# Fitting a nanobody to a MerR-type domain

An asparagine sits on one of this target's helices with isoleucine and leucine for neighbours, a polar side chain in an otherwise greasy patch. The target is an HTH MerR-type domain-containing protein from unclassified Chloroflexota, and the sequence may be just one domain of it. The binder is a nanobody of 126 residues. Every structure and outcome here is computed, and none is measured.

Target sequence: MAANYRKRDSLPARMLTVSEVAEVLHVHPNTVRAWSRSGLLKAYRVGYRQDRRFKLQDINEFLISKQM

Starting design: QVQLVESGGGLVQAGGSLRLSCAASGNLPILHEVGWYRQTPGSQRELVATIIINKRGPAGNTNYVDSVKGRFTISGDNAKNTVYLQMSSLKPEDTAVYYCNLQQASRTGPGLSDYWGQGTQVTVSS

Structure prediction before any mutation:
Amino acid sequence: MAANYRKRDSLPARMLTVSEVAEVLHVHPNTVRAWSRSGLLKAYRVGYRQDRRFKLQDINEFLISKQM
Amino acid sequence: QVQLVESGGGLVQAGGSLRLSCAASGNLPILHEVGWYRQTPGSQRELVATIIINKRGPAGNTNYVDSVKGRFTISGDNAKNTVYLQMSSLKPEDTAVYYCNLQQASRTGPGLSDYWGQGTQVTVSS
């Protein structure tokens, strides 16, 4: 029960780094980078360094499509 | 939809241990993030620990707030759709209602869908 707790919709969607995706999927970070570069896994570029970030939703959609 | 049920709370002496469980039911995505939060009366909920669950493999990407590092461990058991918070070396300041949270992307709009359990009380006596 969250009676005294406001919904936290204002927080940004959790995004994962290349390293975090690699860890969760048990692949090398370069595999994640290749998936991003080829367009198979959608990546977002953030900040001055244009670091890659990934949304869990996009990773889940990628995993479903790859199983086929 | 997802439903979350916490359990494992109770009264324990300082220095003791408890294991909290967060059992999830419903349609869970392959990857989803589960977090434990805690709240005392008059304060905002604070994050304690998070884990990313992968239904097709081992969990990873754990994070902890500094005040619990080395004392609490978050883990998952895919066979039971359950996330645990193992709490050790408990202190009176750990006294709170503990809530589990599951976040997933909304199918029909921007942002995240949050699911919360009803909470379980942890009381640590000195």
């Amino acid at each position: 029960m969250a009676a005294n707790y406001r919904k936290r919709d204002s927080l940004p969607a959790r995004m994962l780094t290349v390293s975090e995706v690699a860890e969760v999927l048990h692949v090398h970070p370069n595999t994640v980078r290749a998936w991003s570069r080829s367009g198979l896994l959608k990546a977002y570029r953030v900040g001055y360094r244009q670091d890659r970030r990934f949304k869990l939703q996009d990773i889940n959609e990628f995993l479903i499509s790859k199983q086929m | 939809q997802v439903q979350l049920v916490e359990s494992g709370g109770g009264l324990v002496q300082a220095g003791g241990s408890l294991r909290l469980s967060c059992a999830a039911s419903g349609n869970l995505p392959i990857l989803h993030e589960v977090g434990w939060y805690r709240q005392t009366p008059g304060s905002q909920r604070e994050l304690v620990a998070t884990i990313i669950i992968n239904k097709r493999g081992p969990a990873g990407n754990t994070n902890y707030v500094d005040s619990v590092k080395g004392r609490f461990t978050i883990s998952g058991d895919n066979a039971k759709n359950t996330v645990y918070l193992q709490m050790s070396s408990l202190k009176p300041e750990d006294t709170a209602v503990y809530y589990c949270n599951l976040q997933q992307a909304s199918r029909t709009g921007p942002g995240l869908s949050d699911y919360w359990g009803q909470g379980t009380q942890v009381t640590v006596s000195s």

Numbering runs sequentially along each chain and follows no antibody scheme. The asparagine is target Asn60, and the binder's CDR1 starts out lying against it, with CDR2 over target Leu16, Val24 and His26. Each trial alters the running best, which at first is the starting design.

## Trial 1: Leu31→Thr

Binder Leu31, in CDR1, nestles among target Val24, Leu25, Leu56, Ile59 and Leu63, while its backbone hydrogen-bonds to Asn60. Changing it to threonine lowers the predicted affinity, and the starting design stays. The variant cannot be placed reliably on the target. A hydroxyl probably finds little to satisfy it among these hydrocarbon side chains.

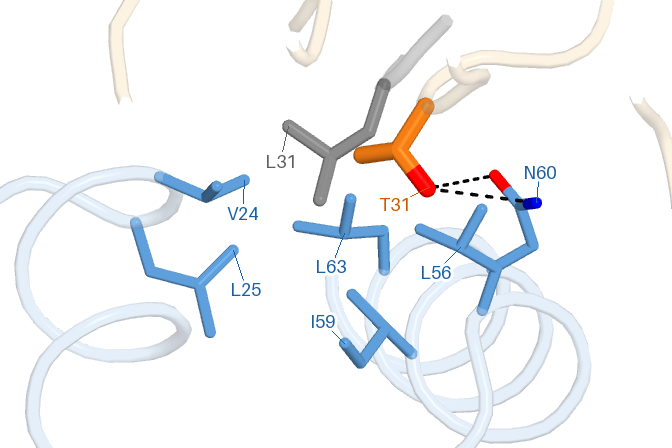
Leu31→Thr beside target Val24, Leu25, Leu56, Ile59, Asn60 and Leu63, with the old side chain gray, the new one orange and target residues blue. Dashes in these pictures mark polar contacts in a single prediction; only those that persist from model to model count as bonds in the text.

## Trial 2: His32→Gly

Next along CDR1, His32 has no consistent contact with the target. The modelled complex suggests that His32→Gly loosens binding, so the change is dropped. No dependable binding arrangement emerges. Lost contacts cannot explain this, though a glycine may leave the loop too flexible to present its neighbours well.

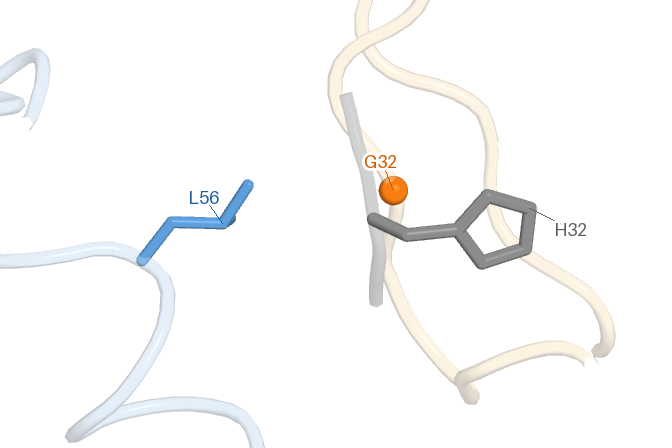
His32→Gly with target Leu56.

## Trial 3: Gln103→Ile

Gln103, in CDR3, also lacks a regular partner on the target. Isoleucine here is likely beneficial for binding, and the variant becomes the running best.

The new side chain just grazes target Leu11 and Pro12. The binder also repositions, giving up contacts from its Asn61 to Val24, Ala105 to Gln57 and Leu112 to Ala13. So light a touch hardly explains the gain, which may owe more to how isoleucine shapes CDR3.

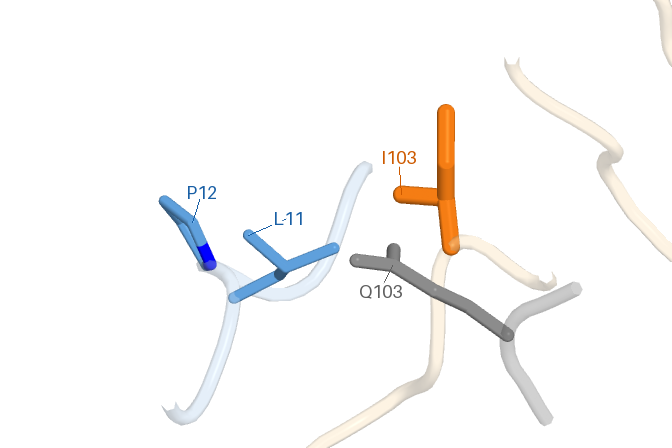
Gln103→Ile with target Leu11 and Pro12, the old binder laid onto the new pose.

## Trial 4: Ile103→Leu

This change swaps the newly placed Ile103, with its faint contact to target Leu11 and Pro12, for its isomer. With leucine, the binder's predicted hold loosens, and isoleucine is kept. The pose moves and Leu103 finds no lasting contact. Hydrophobicity alone seems insufficient: isoleucine branches next to the backbone and favors an extended chain, which may be what glutamine and leucine both lack.

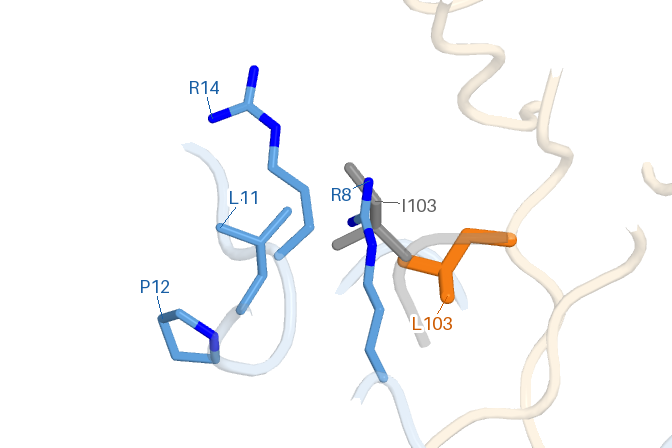
Ile103→Leu with target Arg8, Leu11, Pro12 and Arg14.

## Trial 5: Ile30→Ala

In CDR1, Ile30 leans on target Leu63 and makes a backbone hydrogen bond to Asn60. The binder with alanine is predicted to underperform the running best by a wide margin, and it is set aside. Its position on the target becomes uncertain. Alanine could still offer the same backbone bond, so the likely loss is the hydrophobic bulk that covers Leu63 and steadies the loop.

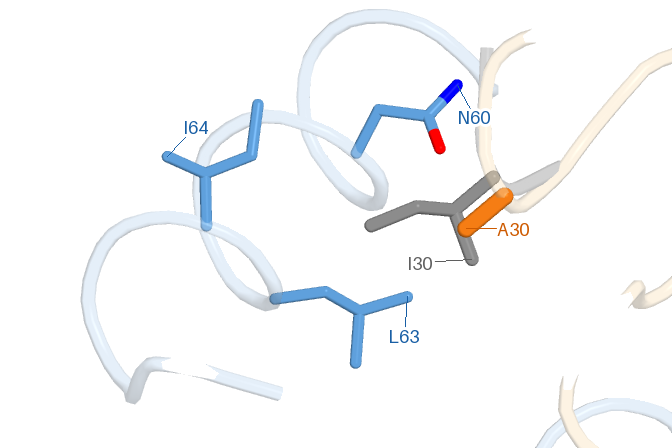
Ile30→Ala with target Asn60, Leu63 and Ile64.

## Trial 6: Ala105→Ser

Ala105, in CDR3, now only brushes target Ala13. In the serine variant, the computed bond with the target is stronger, and Ser105 is carried forward. The binder shifts, yet serine brushes Ala13 much as alanine did. The contacts leave this gain unexplained, although a hydroxyl may suit a partly exposed loop position.

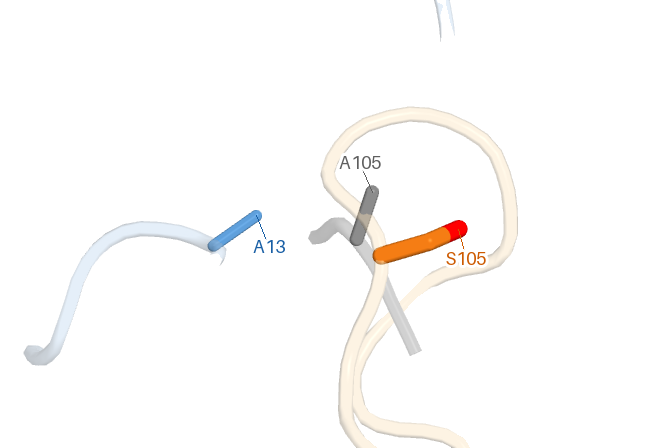
Ala105→Ser with target Ala13, the old binder laid onto the new pose.

## Trial 7: Leu31→Val

Leu31 still rests against target Val24, Leu25, Leu56, Ile59, Asn60 and Leu63, with its backbone bonded to Asn60. Shortening it to valine keeps the predicted affinity about the same, so the running best retains leucine.

Val31 holds on to Val24 and the Asn60 bond. As the pose adjusts, binder Ser105 reaches target Leu56, while Asn61 loses its backbone bond to Glu23 and Arg107 leaves Gln57. Valine has nearly the shape of threonine, so its being tolerated suggests that polarity was the trouble in trial 1, though CDR3 has changed since then.

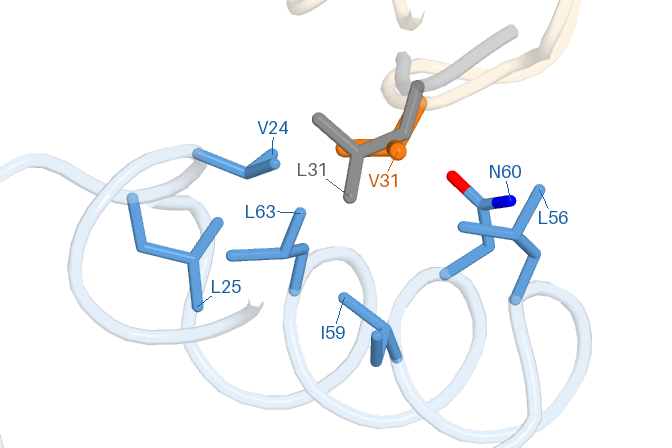
Leu31→Val with target Val24, Leu25, Leu56, Ile59, Asn60 and Leu63.

## Trial 8: Ser113→Gly

Ser113, late in CDR3, makes glancing contact with target Arg8. The model suggests that Ser113→Gly does not appreciably change binding, and the running best stands. The binder moves and Gly113 has no persistent contact, so the serine side chain was probably contributing little.

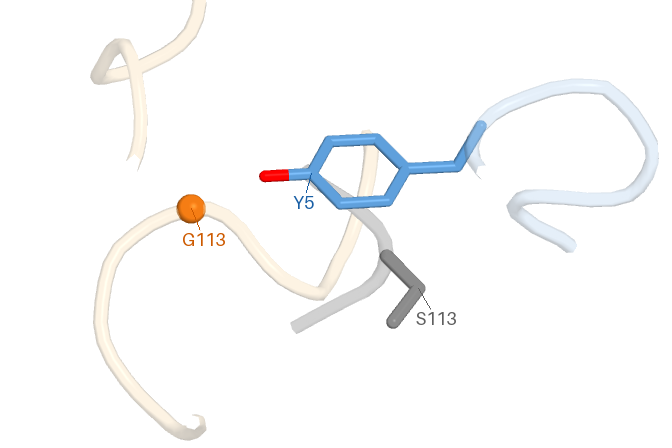
Ser113→Gly with target Tyr5, the old binder laid onto the new pose.

## Trial 9: Ile52→Leu and Ser113→Gly

Here Ser113→Gly, beside target Arg8, is paired with a change to Ile52 in CDR2, which lies against target Leu16, Val24 and Leu56. Together they are likely beneficial for binding, and both enter the running best.

In the shifted pose, Leu52 keeps Val24 and Leu56 but leaves Leu16, and the Gly113 backbone hydrogen-bonds to Arg8. Binder Asn61 loses its backbone bond to Glu23, and Arg107 parts from Gln57. Glycine alone made no clear difference, but leucine is never tried alone, so the gain belongs to the pair. Perhaps reshaping the hydrophobic contact seats the binder where a more flexible CDR3 can reach Arg8.

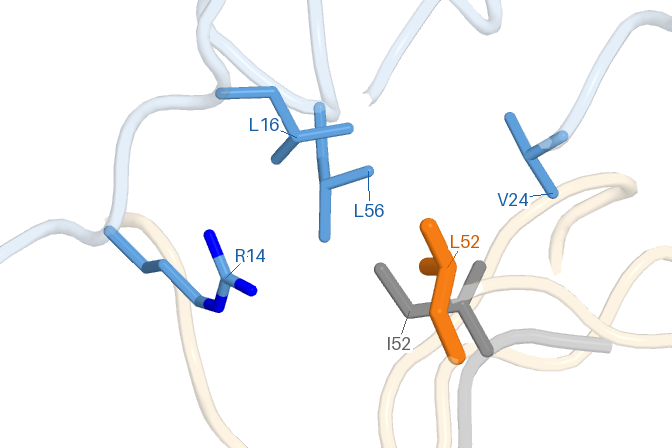
Ile52→Leu with target Arg14, Leu16, Val24 and Leu56.

## Trial 10: Pro29→Ser

Pro29 precedes the hydrophobic pair in CDR1 and only skims target Asn60. With serine, the binder's predicted hold loosens sharply, and proline stays.

Ser29 skims Asn60 too, but the complex rearranges. Binder Arg56 trades its contacts with target Met68 for Gln67 and the Leu63 backbone, Asn61 gains a hydrogen bond to Glu23, and Leu52 slips off target Leu56. Proline's ring restricts the backbone, so its likely job is to hold Ile30 and Leu31 in position.

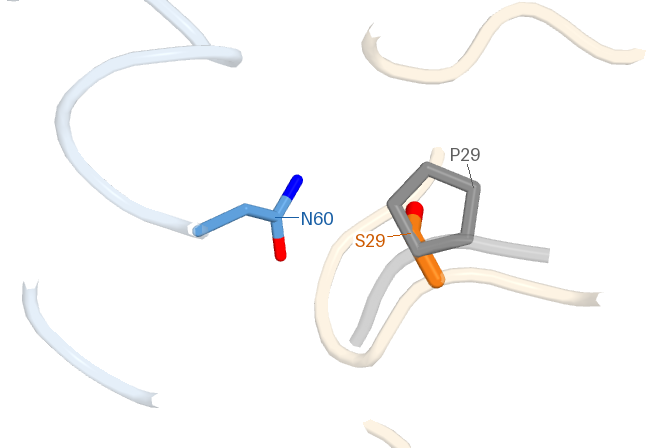
Pro29→Ser with target Asn60.

## Trial 11: Glu33→Asp

Glu33, in CDR1, lies along target Arg14 and forms a salt bridge with it. The aspartate variant is predicted to underperform the running best and is not kept. Asp33 preserves both the contact and the bridge, so no missing interaction accounts for the result. Being one methylene shorter, it may reach the arginine with poorer geometry.

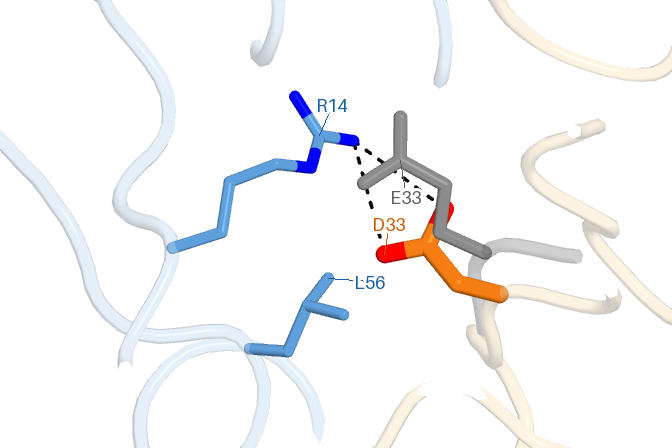
Glu33→Asp with target Arg14 and Leu56.

## Trial 12: Ile30→Ser

Ile30 still covers target Leu63 and bonds to Asn60 through its backbone. In the serine variant, the computed bond with the target is far weaker, so isoleucine remains. As with alanine, no trustworthy pose is found. A small side chain fares badly whether polar or not, which points to a need for substantial hydrophobic surface against Leu63.

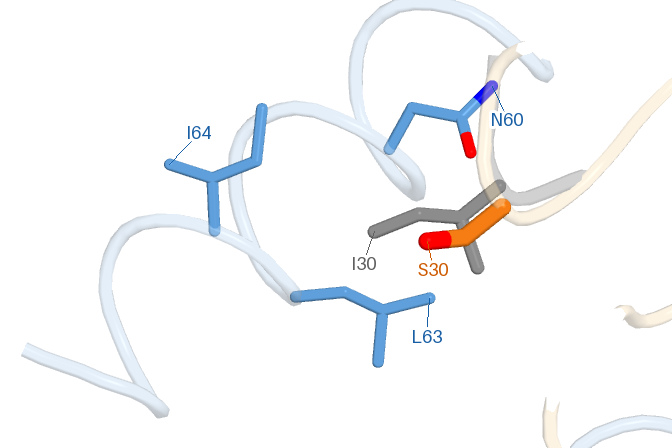
Ile30→Ser with target Asn60, Leu63 and Ile64.

## Trial 13: Leu31→Val

Valine is now tried in a binder carrying Leu52 and Gly113, where Leu31 contacts target Val24, Leu25, Leu56, Ile59 and Leu63 and bonds to Asn60. The change raises the predicted affinity, and Val31 joins the running best.

Val31 touches Val24 and Leu56 and keeps the backbone bond. The binder resettles, with Leu52 moving from target Leu56 to Leu16, and Glu33 keeping its salt bridge to Arg14 but no longer lying along it. The same change was neutral in trial 7, so context appears to matter. Positions 31 and 52 share a hydrophobic patch, and valine may fit it better alongside leucine.

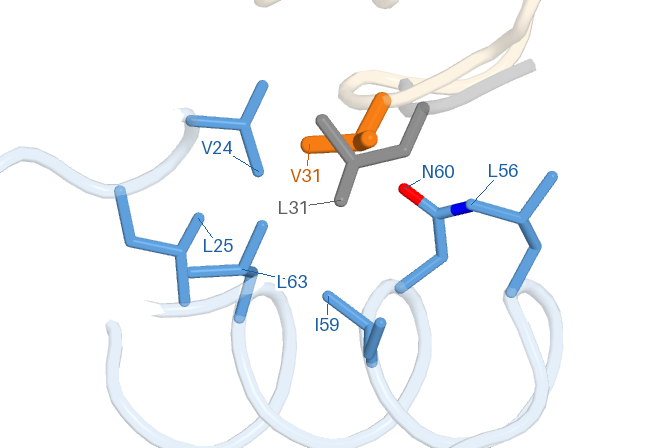
Leu31→Val with target Val24, Leu25, Leu56, Ile59, Asn60 and Leu63.

## Trial 14: Pro110→Gly

Pro110, in CDR3, has no sustained contact with the target. The modelled complex suggests that glycine leaves binding essentially unchanged, and the change is not adopted. The pose shifts, but Gly110 likewise stays clear of the target. Unlike Pro29, this proline seems to brace nothing the interface depends on.

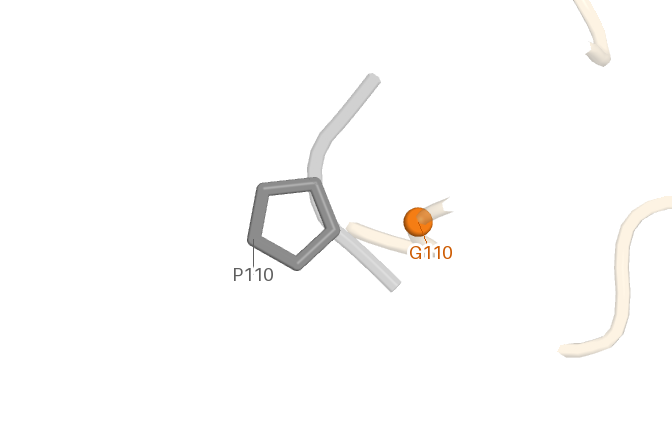
Pro110→Gly, with no target residue close enough to be drawn.

## Trial 15: Lys55→Arg

Binder Lys55, in CDR2, does not regularly engage the target. Arginine is likely neutral for binding, and lysine stays. Despite some movement of the binder, Arg55 finds no partner either, as one would expect when like charges are exchanged at a position that probably faces solvent.

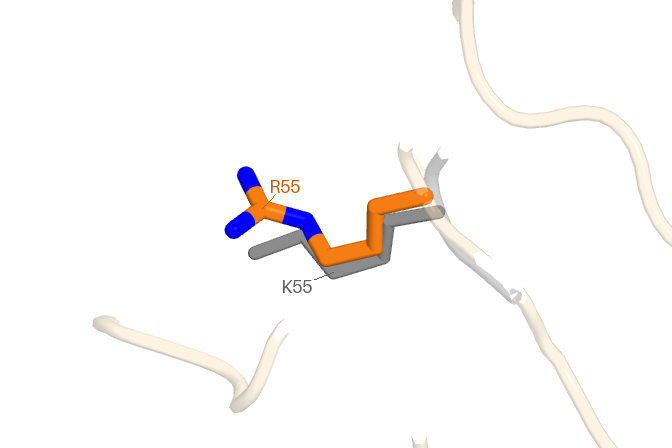
Lys55→Arg, with no target residue close enough to be drawn.

## Trial 16: Asn54→Gly

Asn54, in CDR2, hydrogen-bonds to the backbone of target Val24. With glycine, the predicted hold loosens greatly, and the change is discarded.

Gly54 is left only grazing Val24. In the altered pose, binder Lys55 makes a backbone-to-backbone bond with Val24, Arg56 replaces Pro58 against His26, and Glu33 again lies along Arg14. These evidently do not compensate. The asparagine amide probably fixes CDR2 at the end of the target helix, and glycine both removes that tether and adds flexibility.

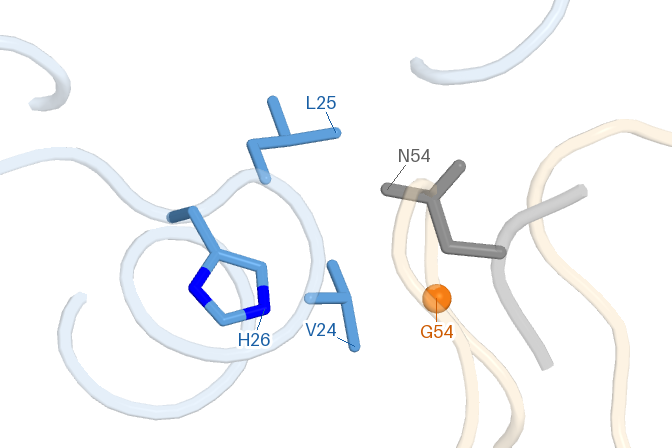
Asn54→Gly with target Val24, Leu25 and His26.

## The best design

The best design comes from trial 13 and carries Leu31→Val, Ile52→Leu, Gln103→Ile, Ala105→Ser and Ser113→Gly. It is predicted to bind far better than the start, with a confidently modelled interface.

Final design: QVQLVESGGGLVQAGGSLRLSCAASGNLPIVHEVGWYRQTPGSQRELVATILINKRGPAGNTNYVDSVKGRFTISGDNAKNTVYLQMSSLKPEDTAVYYCNLIQSSRTGPGLGDYWGQGTQVTVSS

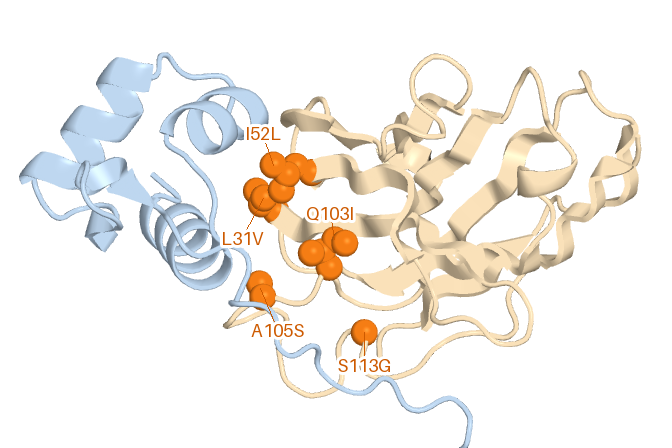
The whole final complex, with the target pale blue, the binder pale orange and the side chains that differ from the start as orange spheres.

## What this target wants

The predictions favor a well-braced, hydrophobic CDR1. That means Pro29 for shape, a bulky nonpolar residue at 30 against target Leu63, and a nonpolar residue at 31 against Val24 and Leu56, with both of the latter backbones bonded to Asn60. Valine is preferred at 31 once Leu52 and Gly113 are present. Leu52 extends the hydrophobic contact over target Leu16 and Val24. Around this core, the models favor Glu33 for the salt bridge to Arg14 and Asn54 for the bond to the Val24 backbone.

In CDR3 they favor Ile103, which ends up against target Arg14, and Ser105. The final model also lays the target's N-terminal stretch along CDR3 and the framework. Binder Tyr37, Leu102, Gly113 and Asp114 hydrogen-bond to Arg6, Asp114 forms a salt bridge with Arg8, and Trp116 bonds to Asn4, although these contacts are largely untested.

The predictions argue against small residues at 30, threonine at 31, serine at 29, glycine at 32 or 54, aspartate at 33 and leucine at 103, while positions 55 and 110 tolerate the changes tried. Some residues that hardly meet the target still seem to matter, probably because they shape the loops that do.